# Side-chain variants of an antibody Fv against a bacterial dodecin domain-containing protein

The starting design was an antibody Fv modelled against a bacterial dodecin domain-containing protein, where it sat mainly along one helix.

Target sequence: MKDKKKKKSKDEVISAASATESSGSVGSVARVTEIIASSPTSFEDAVAVGVARACKTLQNVTGAWVQDQKVDVADGKITAFRVNLKVTFILND

Starting design: VH: QVQLQESGPGLVKPSQTLSLTCSFSGFSLSDLFVGVGWIRQPSGKGLEWLAHIRGTGHIYYNPSLKSRLTISKDTSKNQVSLKITSVTAADTAVYFCARMLLTNPGYTSWGQGTLVTVSS VL: DIQMTQSTSSLSASVGDRVTITCRASQSIDDDLNWYQQKPGKAVKLLIYWANKLQSGVPSRFSGSGSGTDYTLTISSLQQEDFATYFCQQDYTGPSTFGQGTKLEIK

The two are predicted to dock like this:
Amino acid sequence: MKDKKKKKSKDEVISAASATESSGSVGSVARVTEIIASSPTSFEDAVAVGVARACKTLQNVTGAWVQDQKVDVADGKITAFRVNLKVTFILND
Amino acid sequence: QVQLQESGPGLVKPSQTLSLTCSFSGFSLSDLFVGVGWIRQPSGKGLEWLAHIRGTGHIYYNPSLKSRLTISKDTSKNQVSLKITSVTAADTAVYFCARMLLTNPGYTSWGQGTLVTVSS
Amino acid sequence: DIQMTQSTSSLSASVGDRVTITCRASQSIDDDLNWYQQKPGKAVKLLIYWANKLQSGVPSRFSGSGSGTDYTLTISSLQQEDFATYFCQQDYTGPSTFGQGTKLEIK
Repeated sequence: MKDKKKKKSKDEVISAASATESSGSVGSVARVTEIIASSPTSFEDAVAVGVARACKTLQNVTGAWVQDQKVDVADGKITAFRVNLKVTFILND
Repeated sequence: QVQLQESGPGLVKPSQTLSLTCSFSGFSLSDLFVGVGWIRQPSGKGLEWLAHIRGTGHIYYNPSLKSRLTISKDTSKNQVSLKITSVTAADTAVYFCARMLLTNPGYTSWGQGTLVTVSS
Repeated sequence: DIQMTQSTSSLSASVGDRVTITCRASQSIDDDLNWYQQKPGKAVKLLIYWANKLQSGVPSRFSGSGSGTDYTLTISSLQQEDFATYFCQQDYTGPSTFGQGTKLEIK
């Protein structure tokens, strides 16, 4: 089986003490990172593979904001579905 | 609770077609993150990956067996099927189906396996 | 095809031991490496995915490490229920392939 999630997106301390503290009582901080993902078949697939790739390197991914959807066209046909995602994840220290 | 169960014929004669069905619950192939694969294990031997189908409909086959394999899904019945044509004794094995998620890969849940023996 | 080699086919150990099982890929697989546990009569169980991520419900005594072509499964303090066969699997490129397995036996 060729795992398509490995090829697509191109384009990144809980110390024991920090892990045991109540993040709810202090609040939590999220970071947003931007990625571009593509699929030859659909925007939905592009989102799925983009989120999956982000989960490989980021912990605590909670969502993704779809900022843009674009298509590539050649010879009058769509050749790629592209999404620009802002991926949200909760920071651990 | 994710559960998968294989069903198959038990015994198949050489040159016939082996048909296997994976029935599952606790997830759906309407989910774009989900896939189901087939893996087999001859007695006392290692695991051999055969095929995989995603909820998106993307299909992957082991190239050494591709000409004999057909994988398909029935999303409404929560089933995935595998056919292997022109079987020989080399196809005798325990056959497993298993679920994979794109966001948590590896086959996270496996059926118990079903033994298929190819014999006259 | 990417070949996965587990150089040790059988390993003897005692309860409480630290155990290390190794797996080598014939080319780099970018941490697309899974570890499984198989016991007779039981469903195969995923332990580790993406080389070092612990699957939900797996005890913390299991850990994975490595990169590139060389990967390791470690059991920090062996328990009675850990005697089983362990397989690595690459899922970097098709076809997905498994190592031959390492059987962990009671000493």

Residues are numbered sequentially along each chain, not by an antibody scheme. At the acidic end of the helix, heavy-chain L32 lay against target E44, heavy-chain R54 formed a salt bridge with target D45, and heavy-chain H58 touched both D45 and the target loop residue T41. Heavy-chain F33, L102 and T103 together covered a nonpolar stretch made of target A48, V51, A52 and C55. At the far end, light-chain D30 and D32 formed salt bridges with target K56, and light-chain W50 rested on target C55 and K56. Several residues, including heavy-chain W49 and Y60, also met the target's N-terminus.

All structures and binding outcomes were computed, and none was measured. Each candidate was made from, and compared with, the best design up to that point, called the template.

## 1. Heavy-chain L32I

Predicted affinity increased after heavy-chain L32I, and this candidate became the template. In CDR-H1, isoleucine kept leucine's contact with target E44 and also reached A48. The pose shifted, and heavy-chain W49 lost contact with target M1. Isoleucine's shape may have suited the helix better, although the added contact could not be separated from the wider movement.

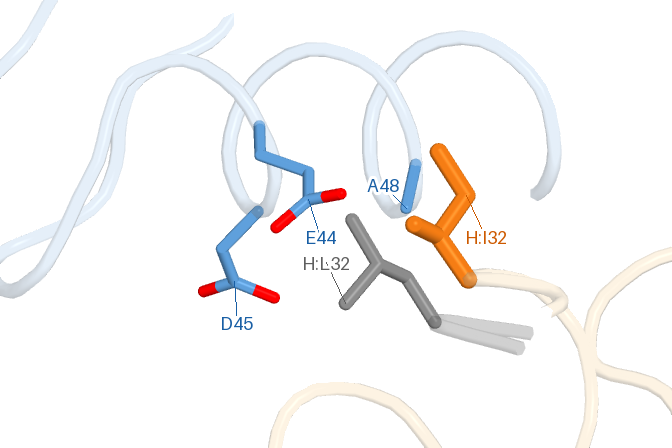
Heavy-chain L32I is shown with the old side chain in gray, the new one in orange, and target E44, D45 and A48 in blue. Each close-up shows one of several predicted models, with close polar atoms joined by dashes; only those that persist from model to model count as bonds in the text.

## 2. Heavy-chain I32M

The computed binding outcome for heavy-chain I32M was a wash, so the template kept isoleucine. Methionine touched the same target residues, E44 and A48, suggesting that either nonpolar side chain could serve. Heavy-chain W49 regained target M1 and heavy-chain T56 formed a hydrogen bond to target D45, with no net benefit.

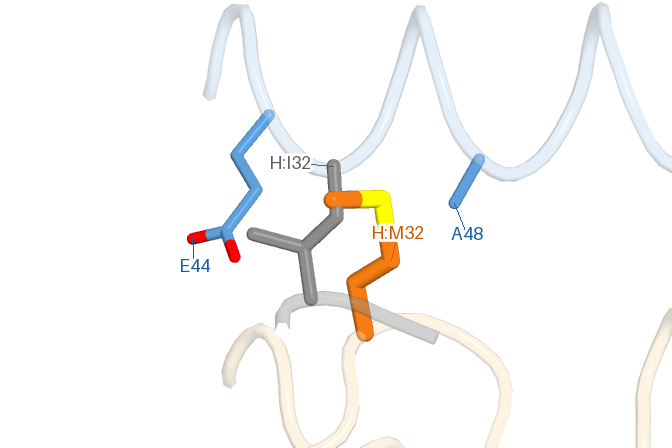
Heavy-chain I32M is shown beside target E44 and A48.

## 3. Heavy-chain R54Y

The heavy-chain R54Y form was predicted to perform far worse than the template and was dropped. Arginine in CDR-H2 had paired with target D45, whereas the tyrosine variant could not be placed reliably on the target. A neutral ring cannot form that salt bridge, making the lost charge pairing a likely cause.

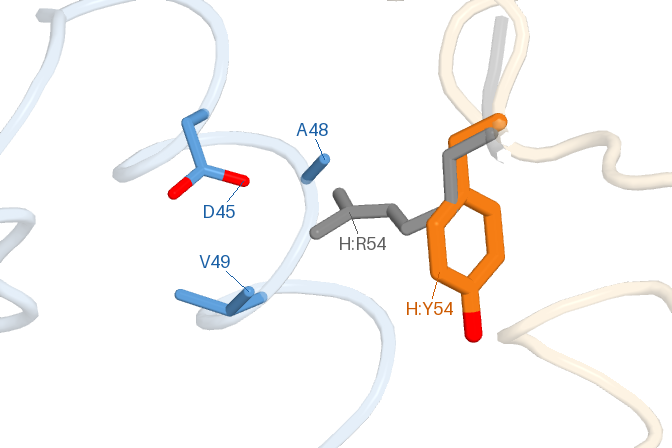
Heavy-chain R54Y is overlaid on the template pose near target D45, A48 and V49.

## 4. Light-chain W50Y

The sequence containing light-chain W50Y was predicted to bind more loosely and was not kept. Tryptophan in CDR-L2 had spanned target C55 and K56, while tyrosine, in a shifted pose, reached only K56. The smaller ring probably covered this end of the helix less well. Added contacts from heavy-chain W49 to target M1 and heavy-chain T56 to target D45 did not compensate.

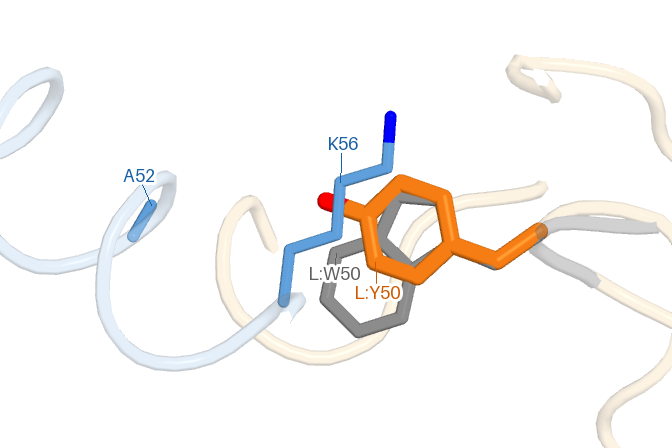
Light-chain W50Y is shown in the candidate's pose with target A52 and K56.

## 5. Heavy-chain I32P and T108S

Modelled affinity rose after heavy-chain I32P and T108S, and both edits entered the template. Proline kept the contact with target E44 but gave up A48. Position 108, in CDR-H3, had no consistent target contact as either threonine or serine. The contacts did not explain the gain, and this candidate could not assign it to either edit.

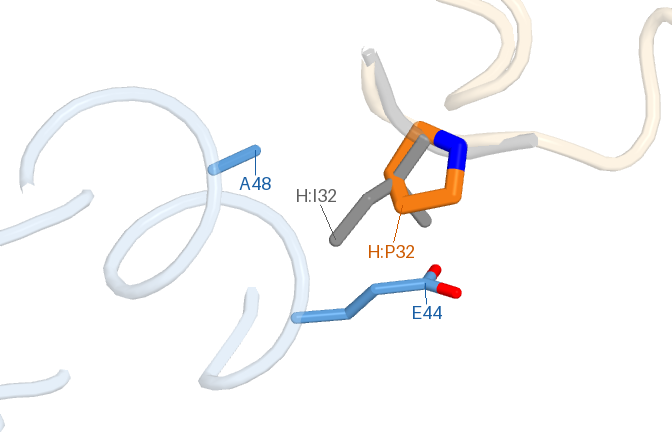
Heavy-chain I32P is shown in the candidate's pose with target E44 and A48.

## 6. Heavy-chain T103L

Heavy-chain T103L gave a loss in predicted binding, and threonine was retained. In the template this CDR-H3 residue touched only target C55, while leucine reached V51 and A52 as well. Heavy-chain T56 also gained contacts with target E44 and D45, and heavy-chain H58 with target P40. Broader contact thus brought no advantage, perhaps because leucine was too bulky to sit comfortably against the helix.

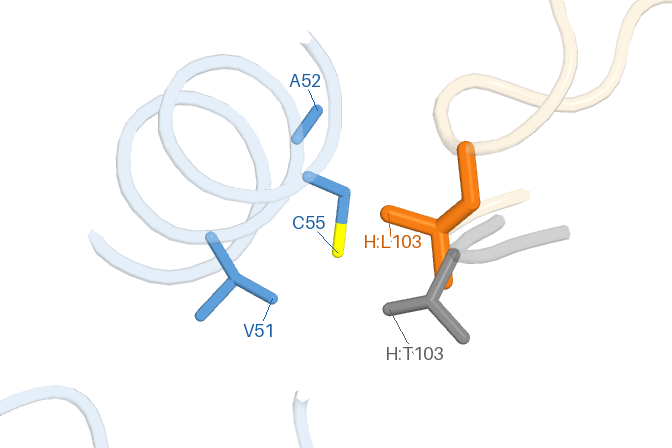
Heavy-chain T103L is shown beside target V51, A52 and C55.

## 7. Heavy-chain T56N and light-chain W50N

The form combining heavy-chain T56N and light-chain W50N performed far worse than the template in the predictions, and neither edit was kept. The CDR-H2 threonine had only grazed target D45, while the tryptophan had covered target C55 and K56. No dependable pose emerged for the variant. Removal of the large ring was a plausible cause, given candidate 4, but the two effects were not separated.

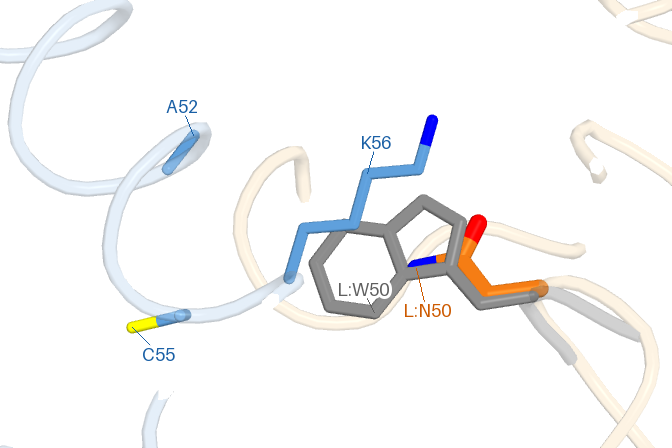
Light-chain W50N is overlaid on the template pose near target A52, C55 and K56.

## 8. Heavy-chain H58D

The sequence containing heavy-chain H58D was predicted to bind far more loosely and was set aside. Histidine in CDR-H2 had hydrogen-bonded to target T41 and lain against T41 and D45. The variant's placement was uncertain. Aspartate removed the ring and would have put a negative charge near target D45, either of which could have been costly.

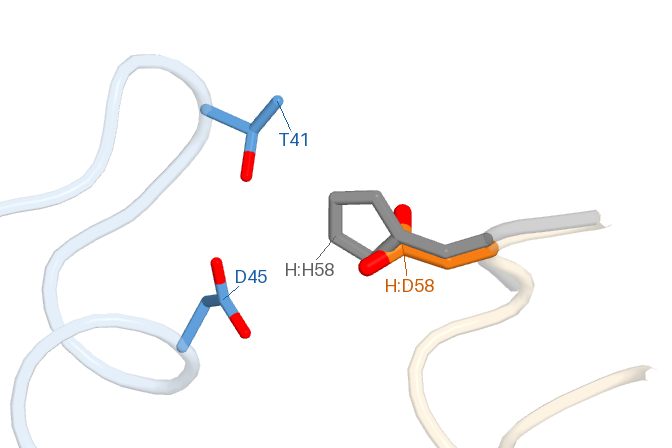
Heavy-chain H58D is overlaid on the template pose near target T41 and D45.

## 9. Light-chain D32E

Computed affinity fell sharply after light-chain D32E, leaving the template unchanged. Glutamate in CDR-L1 preserved the salt bridge to target K56 and added packing against it. However, the pose shifted, and heavy-chain H58 exchanged its contact with target D45 for one with P40. The extra methylene may have displaced the Fv, which would make side-chain length important here even with charge conserved.

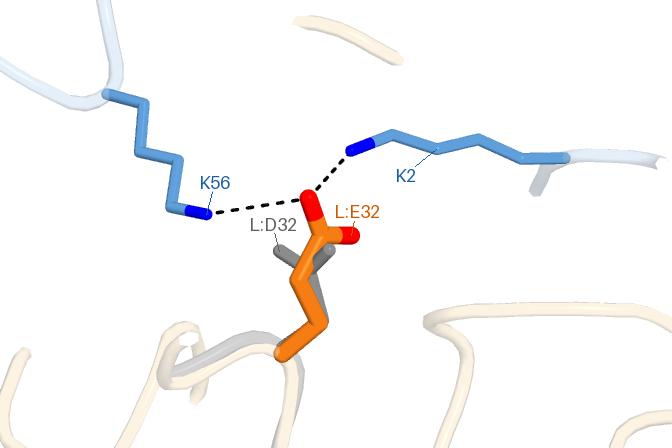
Light-chain D32E is shown in the candidate's pose with target K2 and K56.

## 10. Light-chain W50F

The predicted binding outcome for light-chain W50F was a large loss, so tryptophan stayed. Its contacts with target C55 and K56 gave way to a complex too uncertain to interpret. Together with the tyrosine result, this suggested that aromatic character was insufficient. Tryptophan's larger surface may have mattered, and possibly its polar NH group, since phenylalanine offers neither.

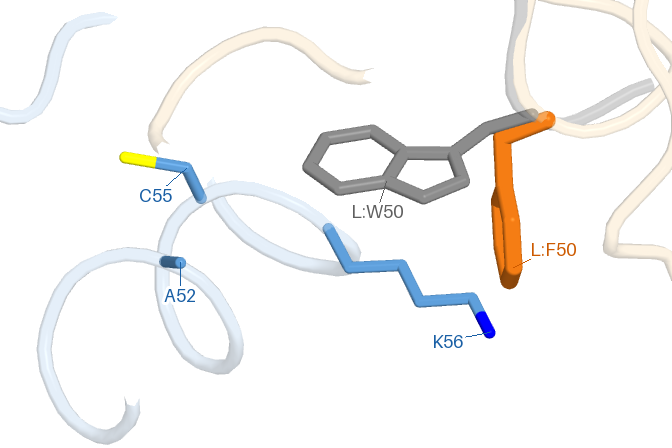
Light-chain W50F is overlaid on the template pose near target A52, C55 and K56.

## 11. Light-chain K53D

The light-chain K53D form was computed to perform far worse than the template and was discarded. This CDR-L2 lysine had made only marginal contact with target K56, and the variant had no well-defined pose. An acid near K56 might have seemed favorable, so the contacts did not explain the result. An effect on the loop carrying light-chain W50 was one possibility.

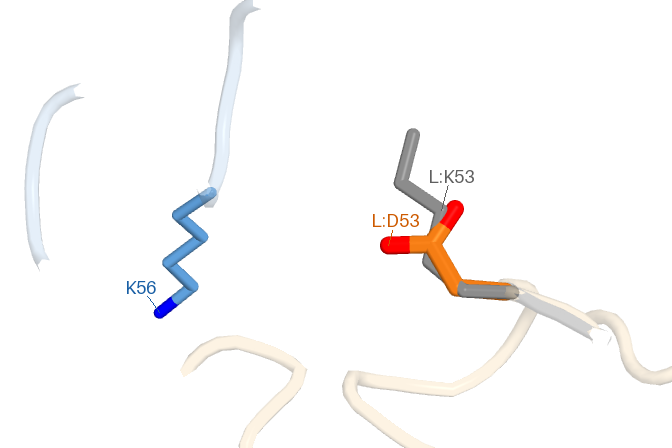
Light-chain K53D is overlaid on the template pose near target K56.

## 12. Heavy-chain R54Y

The sequence containing heavy-chain R54Y, now alongside heavy-chain P32 and S108, was predicted to bind far more loosely and was not adopted. As in candidate 3, the template had a salt bridge to target D45 and the variant could not be positioned with confidence. The intervening edits had apparently not eased the dependence on arginine.

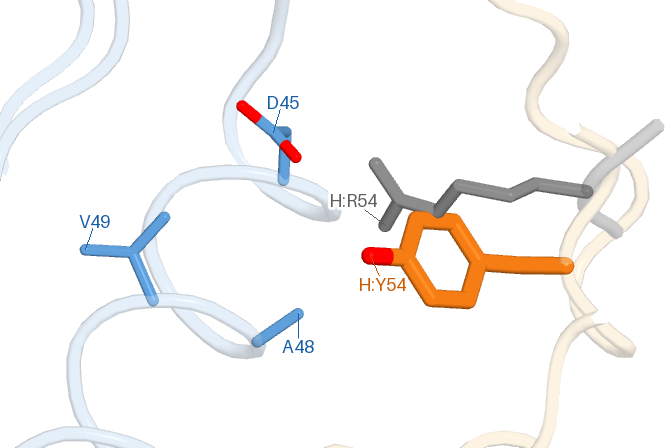
Heavy-chain R54Y is shown with target D45, A48 and V49.

## 13. Heavy-chain Y60M

Predicted affinity increased after heavy-chain Y60M, which joined the template. This CDR-H2 tyrosine had touched target M1 and K2 in the starting design but no longer held a stable contact, and methionine made none either. The pose shifted, and heavy-chain T56 gained packing against target E44 and a hydrogen bond to D45. The benefit was probably indirect, although the same T56 contacts had accompanied a loss in candidate 6.

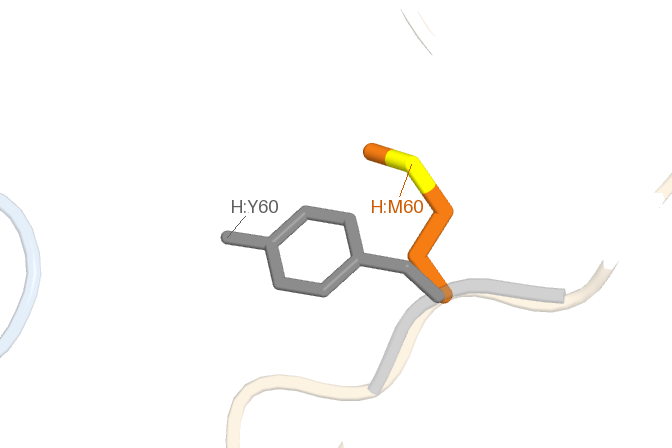
Heavy-chain Y60M is shown in the candidate's pose, with no target residue close enough to draw.

## 14. Heavy-chain P32I

Heavy-chain P32I left modelled binding about the same, and the template kept proline. Isoleucine retained the contact with target E44 and restored the one with A48, so reaching A48 from this position appeared optional. The tie also hinted that heavy-chain T108S had contributed in candidate 5, though the background had since changed.

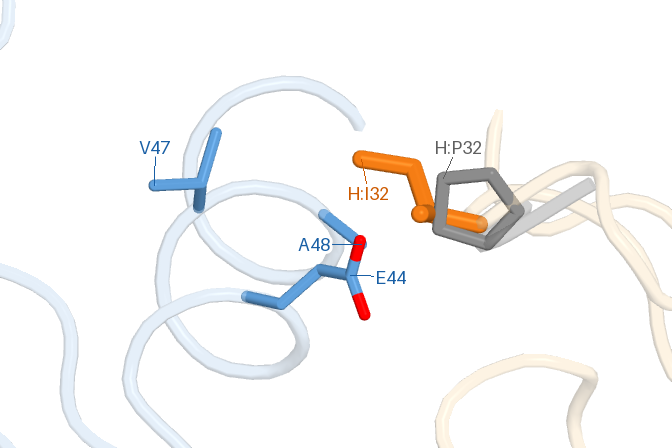
Heavy-chain P32I is shown beside target E44, V47 and A48.

## 15. Heavy-chain F33Y

The heavy-chain F33Y form was predicted to perform worse than the template and was not carried forward. Phenylalanine in CDR-H1 had rested on target A48 and V51, whereas tyrosine kept only A48. The added hydroxyl probably suited this nonpolar patch poorly, and a new contact between heavy-chain L102 and target V49 did not offset the change.

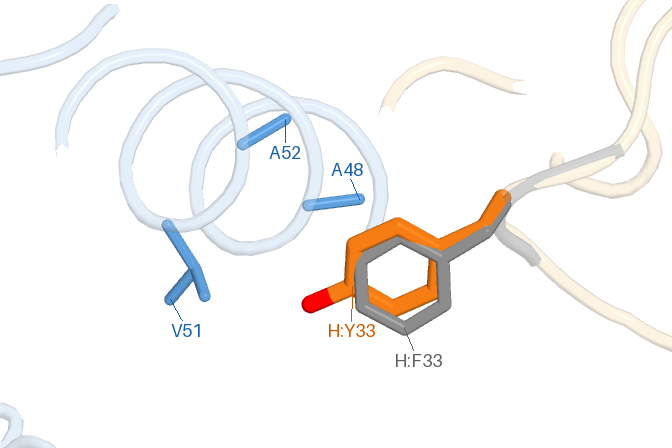
Heavy-chain F33Y is shown in the candidate's pose with target A48, V51 and A52.

## 16. Heavy-chain L101I

The sequence containing heavy-chain L101I was predicted to bind more tightly and became the template. Neither side chain consistently touched the target, so direct contacts offered no explanation. The beta-branched isoleucine may have favored a CDR-H3 conformation that presented the neighboring heavy-chain L102 and T103 to the helix.

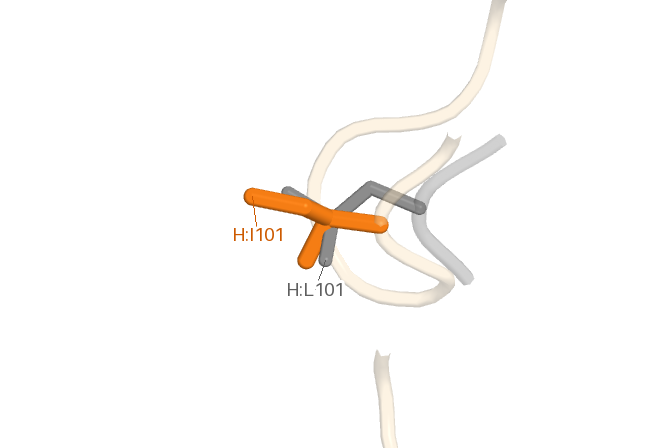
Heavy-chain L101I is shown, with no target residue close enough to draw.

## 17. Heavy-chain R54Y and H58T

Computed affinity decreased greatly after heavy-chain R54Y and H58T, and the template stood. Arginine had supplied the salt bridge to target D45, while histidine had contacted target P40, T41 and D45 and hydrogen-bonded to T41. The variant yielded no reliable pose. R54Y alone had twice produced a large predicted loss and may have sufficed here, leaving the effect of H58T unknown.

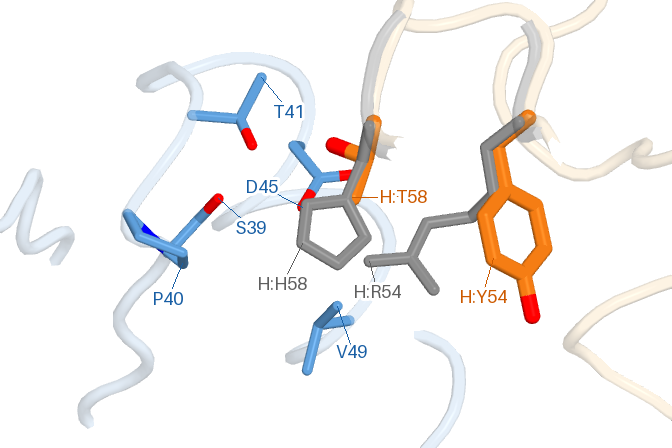
Heavy-chain R54Y and H58T are overlaid on the template pose near target S39, P40, T41, D45 and V49.

## The final design and what the predictions favored

Candidate 16 was the best design overall, with far better predicted binding than the start and a confidently modelled interface. It carried heavy-chain L32P, Y60M, L101I and T108S, with the light chain unchanged.

Final design: VH: QVQLQESGPGLVKPSQTLSLTCSFSGFSLSDPFVGVGWIRQPSGKGLEWLAHIRGTGHIMYNPSLKSRLTISKDTSKNQVSLKITSVTAADTAVYFCARMILTNPGYSSWGQGTLVTVSS VL: DIQMTQSTSSLSASVGDRVTITCRASQSIDDDLNWYQQKPGKAVKLLIYWANKLQSGVPSRFSGSGSGTDYTLTISSLQQEDFATYFCQQDYTGPSTFGQGTKLEIK

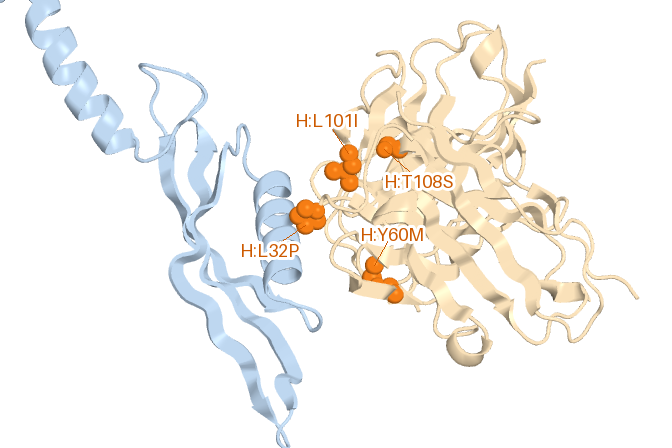
The final complex is shown with the target in pale blue, the binder in pale orange, and side chains that differ from the start as orange spheres.

The predictions favored a binder that matched the changing chemistry along the target helix. At the acidic end, this meant a positive heavy-chain R54 paired with target D45, the heavy-chain H58 ring against target P40, T41 and D45, and a hydrogen bond from heavy-chain T56 to D45. Proline or isoleucine at heavy-chain position 32 served beside target E44. Along the nonpolar middle, the favored design used hydrophobic heavy-chain F33 and L102 and the compact T103. At the far end, it held target K56 with two short acids, light-chain D30 and D32, and the broad ring of light-chain W50, which also covered target C55.

In the heavy chain, the predictions disfavored tyrosine in place of R54 or F33, aspartate at position 58 and the bulkier leucine at 103. In the light chain, they disfavored lengthening D32, shrinking W50 and reversing the charge of K53. Overall, they favored preserving these residues while varying nearby positions with no lasting target contact, such as heavy-chain 60 and 101.